# Designing a minibinder for UPF0246 protein DXA38_04440

The target is UPF0246 protein DXA38_04440, from Bacillota.

Target sequence: MKIILSPTKQMKPVDREPLQLPHFIKDSEILCERLKQLHVDELRTLMKINEKIAMENVQRYRSMTFSLTGSPALYTYNGLQFKHMRVEEFSQEDVAYAQDCIRILSGMYGVLRPMDAIQPYRLEMQTRLPIEGYSDLYAYWGDRLAHFLLQEEGEKPCIINLASKEYARAVSPYLSEGSTYTVTFLIEKAGKLKTESTQVKMARGAMVNWIITQRISSIEELIAFHADGYVFHEELSSATELVFVKRK

Starting binder: MPDYDGPLPDDPEDLEPLDDDADTYYHKKTHRVYEVLDYDDDGKIPLENLIVTMEFDDEDEFEDYLESK

Predicted starting complex, target first:
Amino acid sequence: MKIILSPTKQMKPVDREPLQLPHFIKDSEILCERLKQLHVDELRTLMKINEKIAMENVQRYRSMTFSLTGSPALYTYNGLQFKHMRVEEFSQEDVAYAQDCIRILSGMYGVLRPMDAIQPYRLEMQTRLPIEGYSDLYAYWGDRLAHFLLQEEGEKPCIINLASKEYARAVSPYLSEGSTYTVTFLIEKAGKLKTESTQVKMARGAMVNWIITQRISSIEELIAFHADGYVFHEELSSATELVFVKRK
Amino acid sequence: MPDYDGPLPDDPEDLEPLDDDADTYYHKKTHRVYEVLDYDDDGKIPLENLIVTMEFDDEDEFEDYLESK
Repeated sequence: MKIILSPTKQMKPVDREPLQLPHFIKDSEILCERLKQLHVDELRTLMKINEKIAMENVQRYRSMTFSLTGSPALYTYNGLQFKHMRVEEFSQEDVAYAQDCIRILSGMYGVLRPMDAIQPYRLEMQTRLPIEGYSDLYAYWGDRLAHFLLQEEGEKPCIINLASKEYARAVSPYLSEGSTYTVTFLIEKAGKLKTESTQVKMARGAMVNWIITQRISSIEELIAFHADGYVFHEELSSATELVFVKRK
Repeated sequence: MPDYDGPLPDDPEDLEPLDDDADTYYHKKTHRVYEVLDYDDDGKIPLENLIVTMEFDDEDEFEDYLESK
């Protein structure tokens, strides 16, 4: 069973030793060299950011290395979802299980294992960066990220999608419907079902923590998730979608 | 701790998310797009953790931007 996650823009390196380089580290080098060709004003337009963020990222691209000197991905992403994963509380056995099942999607690195060495960067998957004759990152990565996810799954792959639509789009066109489950978190207010962005991020983090600490390994176990008022909703769910509902 | 650039919104409750999973928000009264640099542990957004990424002259310019996305 593989669990796919989005990265976060918020990153804070730690003093933990990474275990290995990202699988697609040579692609990260190619992307970094491409980004170094952009001036501050081109980055602002391309990434829809201000001058301060653009200047910070010019320095990141110029100083980026492709050796085992980075920070482990699991501990480096520091957005709301990752805060709720409470990764600082993971045992060595928890980290070993996470290494087997967690895969973090990234515009810069493609697909990351939890203990892969990364450095802070900015490159969202939907960035329309022309690269190596491709028009964007979705075209550049092609089917290679989905192939990486499937290579360890044998004949009955099980992929749990906890990623955003932006990041899931990098793999979902190349995955079979029978092997992929999208997890959806909804809030019921006044008889209407809605998505709330921060609530979804917190719920995803809580689910990941529960999967890792309880060694969840199947869909049958996954539907038993209940935290922060979220409960599995069978009638809204399908063969490809697991819906959890919180009543407000 | 990130450095801030640009004016802070008067009321963070007036921020509307631009999509379900993005860390970007629109402030309608000022026509500014903010990025969240960090959340607190409860998922609230401290004002000092907001940075202006885009600014529009009016609602029509913002809508043109949305259509070009």

Every structure and change in binding described here is predicted by computation, not measured.

## The loops and nearby strands

With D21S+L37S in the binder, is binding tightened or loosened?

Prediction: Loosened, by the look of it. Loop residue D21 rests against target S164 and pairs with target R204; uncharged serine keeps neither contact. Binder Y39 also loses its hydrogen bond to target K201. Loop position 37 only grazes target Q10 either way, so D21S seems the likelier cause.

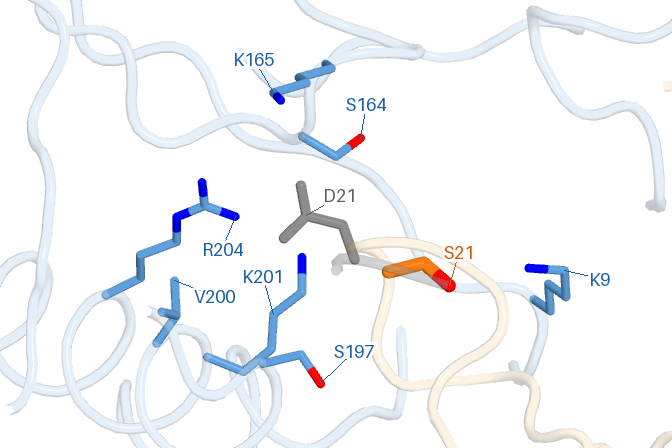
D21S near target S164, K201 and R204, with the old side chain gray, the new one orange and target residues blue. Each close-up shows one of several predicted models, with close polar atoms joined by dashes; some don't hold up in repeat predictions, and the text doesn't count them.

Would you expect A22I+I51V to help this binder engage the target?

Prediction: No, engagement seems unaffected. The larger I22 lets its loop lean on target S197 and K201, while the smaller V51, in strand 3, nearly loses target I53. These effects may cancel, and the starting binder stays.

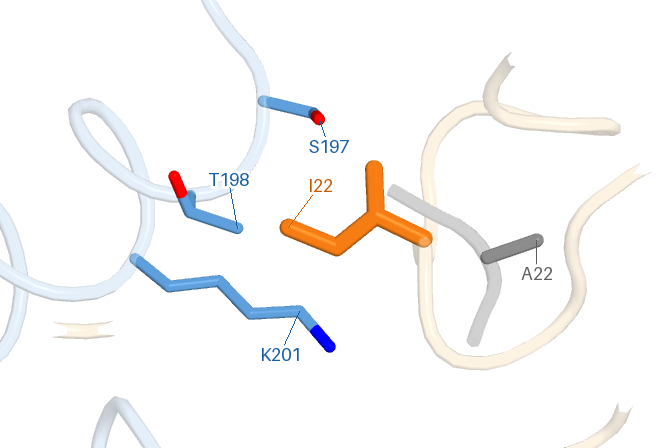
A22I beside target S197, T198 and K201.

Would Y4E+K69W bind more weakly than the best design so far, or more strongly?

Prediction: More strongly, most likely, and both mutations are kept. The binder's last residue retains its backbone hydrogen bond to target R128, and as tryptophan also lies against target K48 and Q126. That broad ring plausibly supplies the gain, since loop position 4 only brushes target K52 before and after, but neither mutation is tested alone.

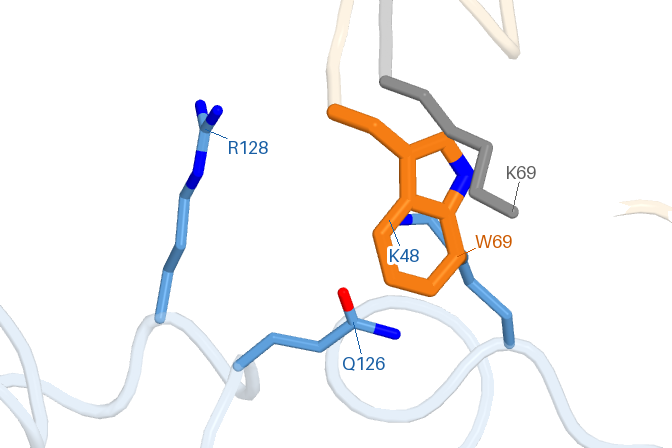
K69W with target K48, Q126 and R128.

With E35L+W69N, is binding tightened or loosened?

Prediction: Loosened, it appears. Leucine in strand 2 cannot replace E35's salt bridge to target R122. N69 touches target K48 and makes a backbone hydrogen bond to it, but gives up target Q126 and R128. Either loss could matter.

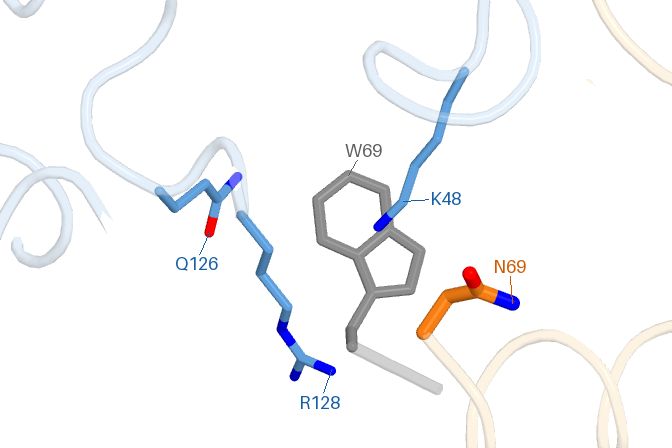
W69N with target K48, Q126 and R128.

Should Y25L+I51H help the binder engage?

Prediction: No, it should hinder engagement. Position 25, in strand 1, loses its faint contact with target S197 and T198. H51 settles against target K52, but binder M54 comes away from target K48, suggesting that strand 3 fits less well.

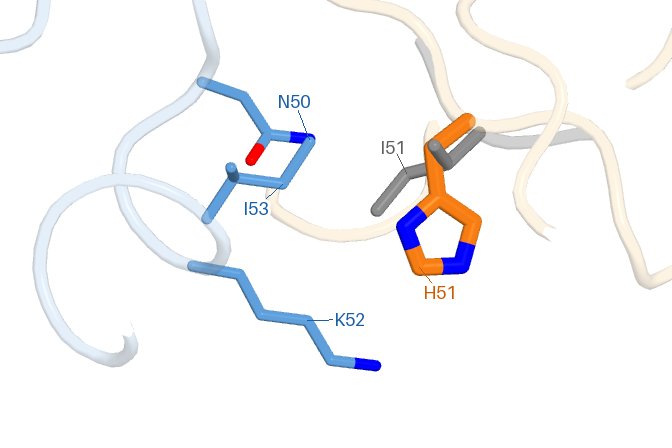
I51H among target N50, K52 and I53.

Would L50D+W69N bind more weakly or more strongly?

Prediction: Much more weakly, most likely. The binder cannot be placed reliably, so its new contacts are unknown. L50, in strand 3, has no lasting target contact and may instead support the binder's fold, which a charge could disturb. The tryptophan ring is lost too.

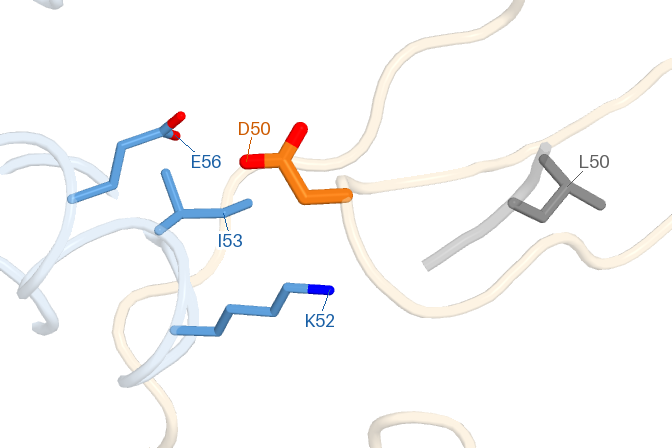
L50D overlaid on the earlier design's pose, near target K52, I53 and E56.

Does D21N+D23P tighten binding or loosen it?

Prediction: It appears to loosen it greatly. Beforehand, this loop meets target S164 and K201 through D21, while D23 hydrogen-bonds to target Q10 and pairs with target K201. No dependable arrangement emerges afterward. Removing two negative charges while constraining the backbone with proline may undo the fit.

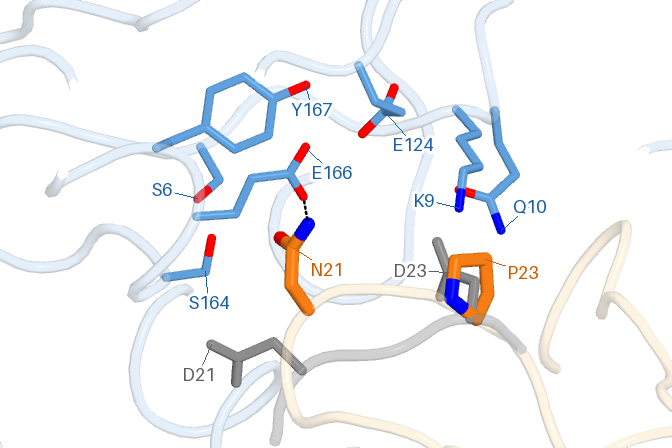
D21N+D23P near target K9, Q10 and S164.

## The strands and their neighboring loops

Would you expect I51T+T53N to help engagement?

Prediction: Yes, it should help, and both mutations carry forward. These strand 3 positions previously only skim the target. Now T51 hydrogen-bonds to target N50, while N53 bonds to that residue's backbone and nestles against target I49. Compact polar side chains seem to suit this target loop, though their separate contributions are unknown.

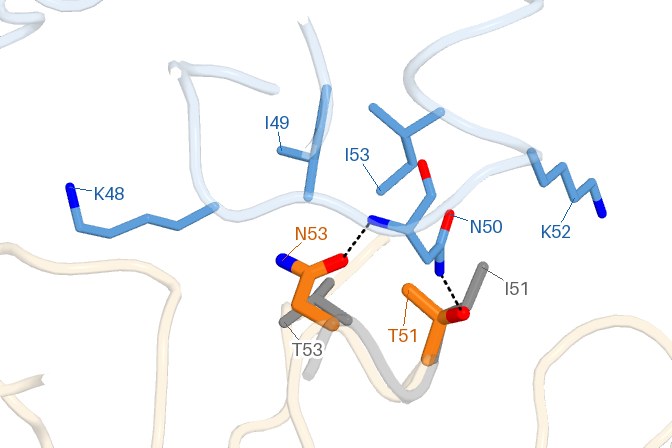
I51T+T53N alongside target I49, N50 and I53.

Would E35M+V36Q be a weaker or stronger binder than the best design so far?

Prediction: Far weaker, most likely. Methionine removes the charge that pairs E35 with target R122. V36 bonds to target Q10 through the backbone, so glutamine might act indirectly by unsettling strand 2. The variant's placement is too uncertain to check this.

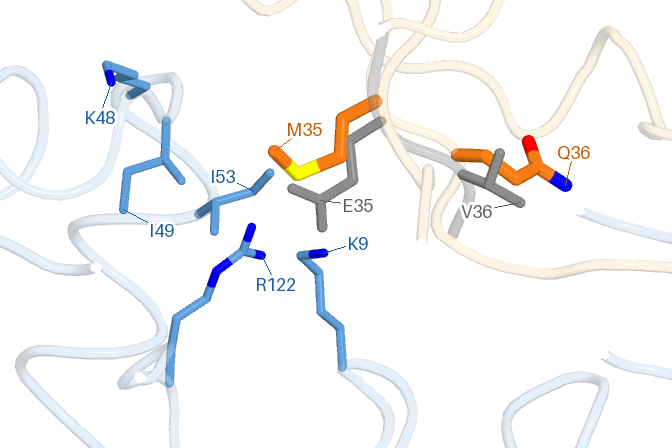
E35M+V36Q near target K9, I53 and R122.

With D5I+N53Y, is binding tightened or loosened?

Prediction: Greatly loosened, by the look of it. Loop residue D5 forms a salt bridge with target K52, whereas isoleucine finds no stable partner. Y53 lies along target K48, I49 and N50 and hydrogen-bonds to the backbone of the first two. Those contacts do not explain the drop; the lost charge or tyrosine's bulk might.

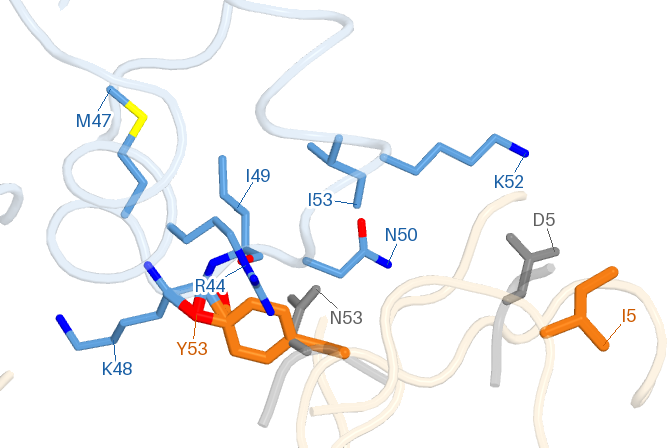
D5I+N53Y with target K48, I49, N50 and K52.

Is D23P+Y25R likely to help engagement?

Prediction: No, it should hinder it severely. The mutations remove the side chains linking position 23 to target Q10 and K201 and, in the current design, position 25 to target S197. No trustworthy complex results. Both designs containing D23P fare very poorly, which casts suspicion on proline without isolating it.

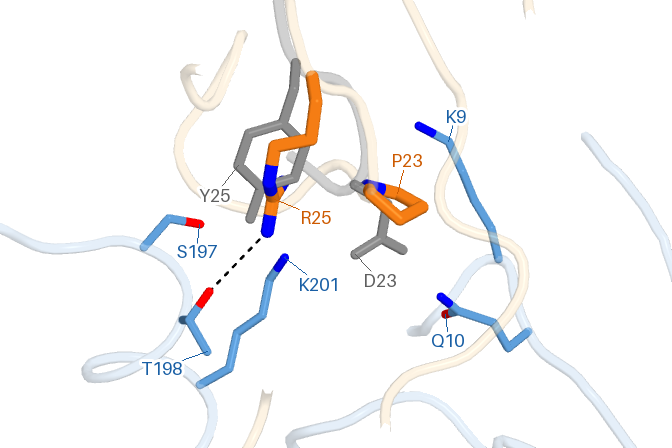
D23P+Y25R near target Q10, S197 and K201.

Would V52A+N53G bind more weakly or more strongly?

Prediction: More weakly, most likely. Binder positions 51, 52 and 53 all lose their hydrogen bonds to target N50, and position 53 leaves target I49. New links from binder E48 to target N50 and K52 apparently do not compensate. Alanine and glycine may hold strand 3 in shape less well.

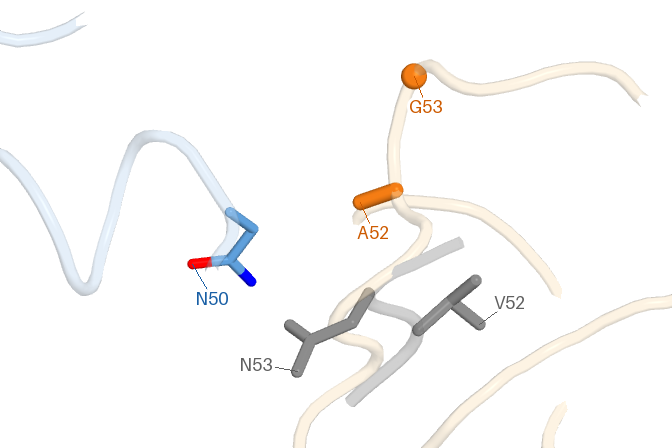
V52A+N53G beside target N50, with the old binder overlaid on the new pose.

## The chain ends, the acidic loop and strand 3

With E4K+D20I, is binding tightened or loosened?

Prediction: Tightened, by the look of it, and both mutations are kept. K4 gives up the salt bridge that E4 by now makes with target K52. Loop position 20 trades glancing contacts around target S197 for a backbone hydrogen bond to target Q126. Target K9 gains a salt bridge with binder D21 and a backbone hydrogen bond with binder A22. The benefit may therefore come from a repositioned loop.

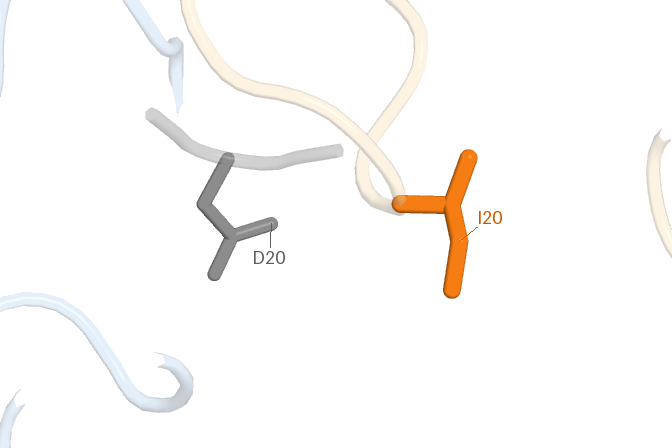
D20I with the old binder overlaid on the new pose and no target residue close enough to draw.

Would you expect D3E+D21L to help engagement?

Prediction: No, it should hinder it badly. Loop residue D3 has no persistent target contact at this stage, and glutamate preserves its charge. Leucine, however, cannot keep D21's salt bridge with target K9. That is the likelier problem, although the new binding geometry is unresolved.

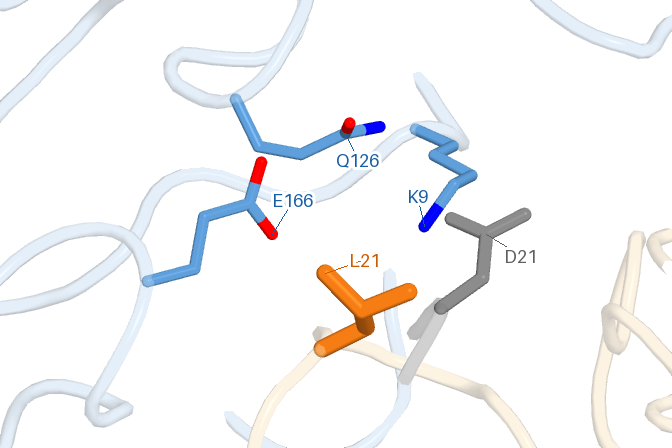
D21L near target K9, Q126 and E166.

Would N53L+W69N bind more weakly or more strongly than the best design so far?

Prediction: More weakly, most likely. L53 still touches target I49 but lacks the amide that bonds to target N50's backbone. N69 hydrogen-bonds to target K48 while losing target Q126 and R128. Both mutations may contribute.

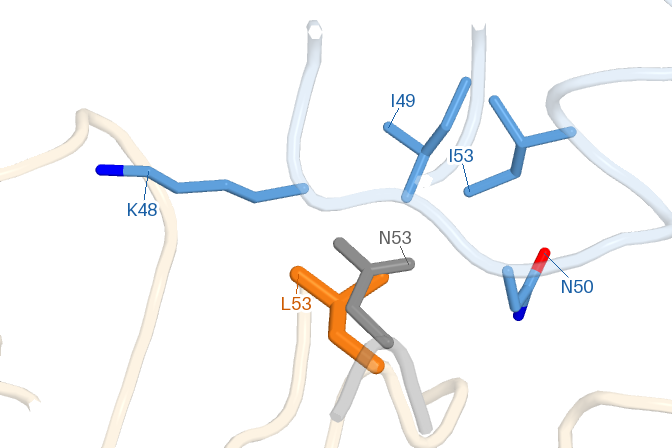
N53L beside target I49 and N50.

Does N53Y+W69N tighten binding or loosen it?

Prediction: It seems to loosen it sharply. The asparagine at target I49 and N50 and the ring at target K48 and Q126 are both replaced, and the binder finds no convincing position. This design differs from the previous one only at position 53, suggesting that bulky tyrosine fits there less well than leucine.

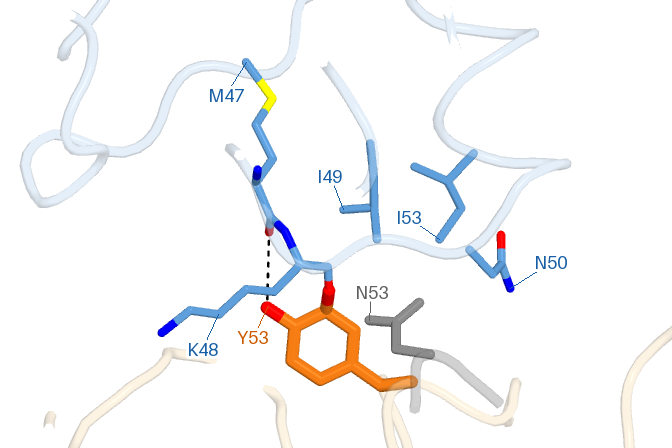
N53Y beside target K48, I49 and N50.

## The whole interface

The best design overall carries Y4K+D20I+I51T+T53N+K69W. It is predicted to bind far better than the start, with a confidently modelled interface.

Final binder: MPDKDGPLPDDPEDLEPLDIDADTYYHKKTHRVYEVLDYDDDGKIPLENLTVNMEFDDEDEFEDYLESW

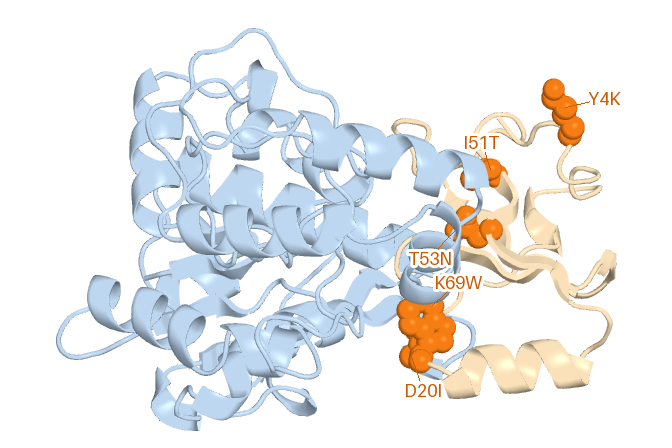
The final complex, with the target pale blue, the binder pale orange and side chains that differ from the start as orange spheres.

The predictions favor acidic binder residues facing the target's positive charges: D21 at target K9, D23 at target K201 and E35 at target R122. In strand 3, they favor compact, polar T51 and N53 flanking V52, all hydrogen-bonded to target N50. At position 69, they favor a large aromatic side chain against target K48 and Q126. Binder D38, Y39, D41, M54 and Y65 also form part of the modelled interface, but are never varied.

The predictions disfavor designs that neutralize positions 21, 23 or 35, put proline at 23, use tyrosine, leucine or glycine at 53, or shrink W69 to asparagine. Because mutations come in pairs, these preferences for individual positions remain inferences.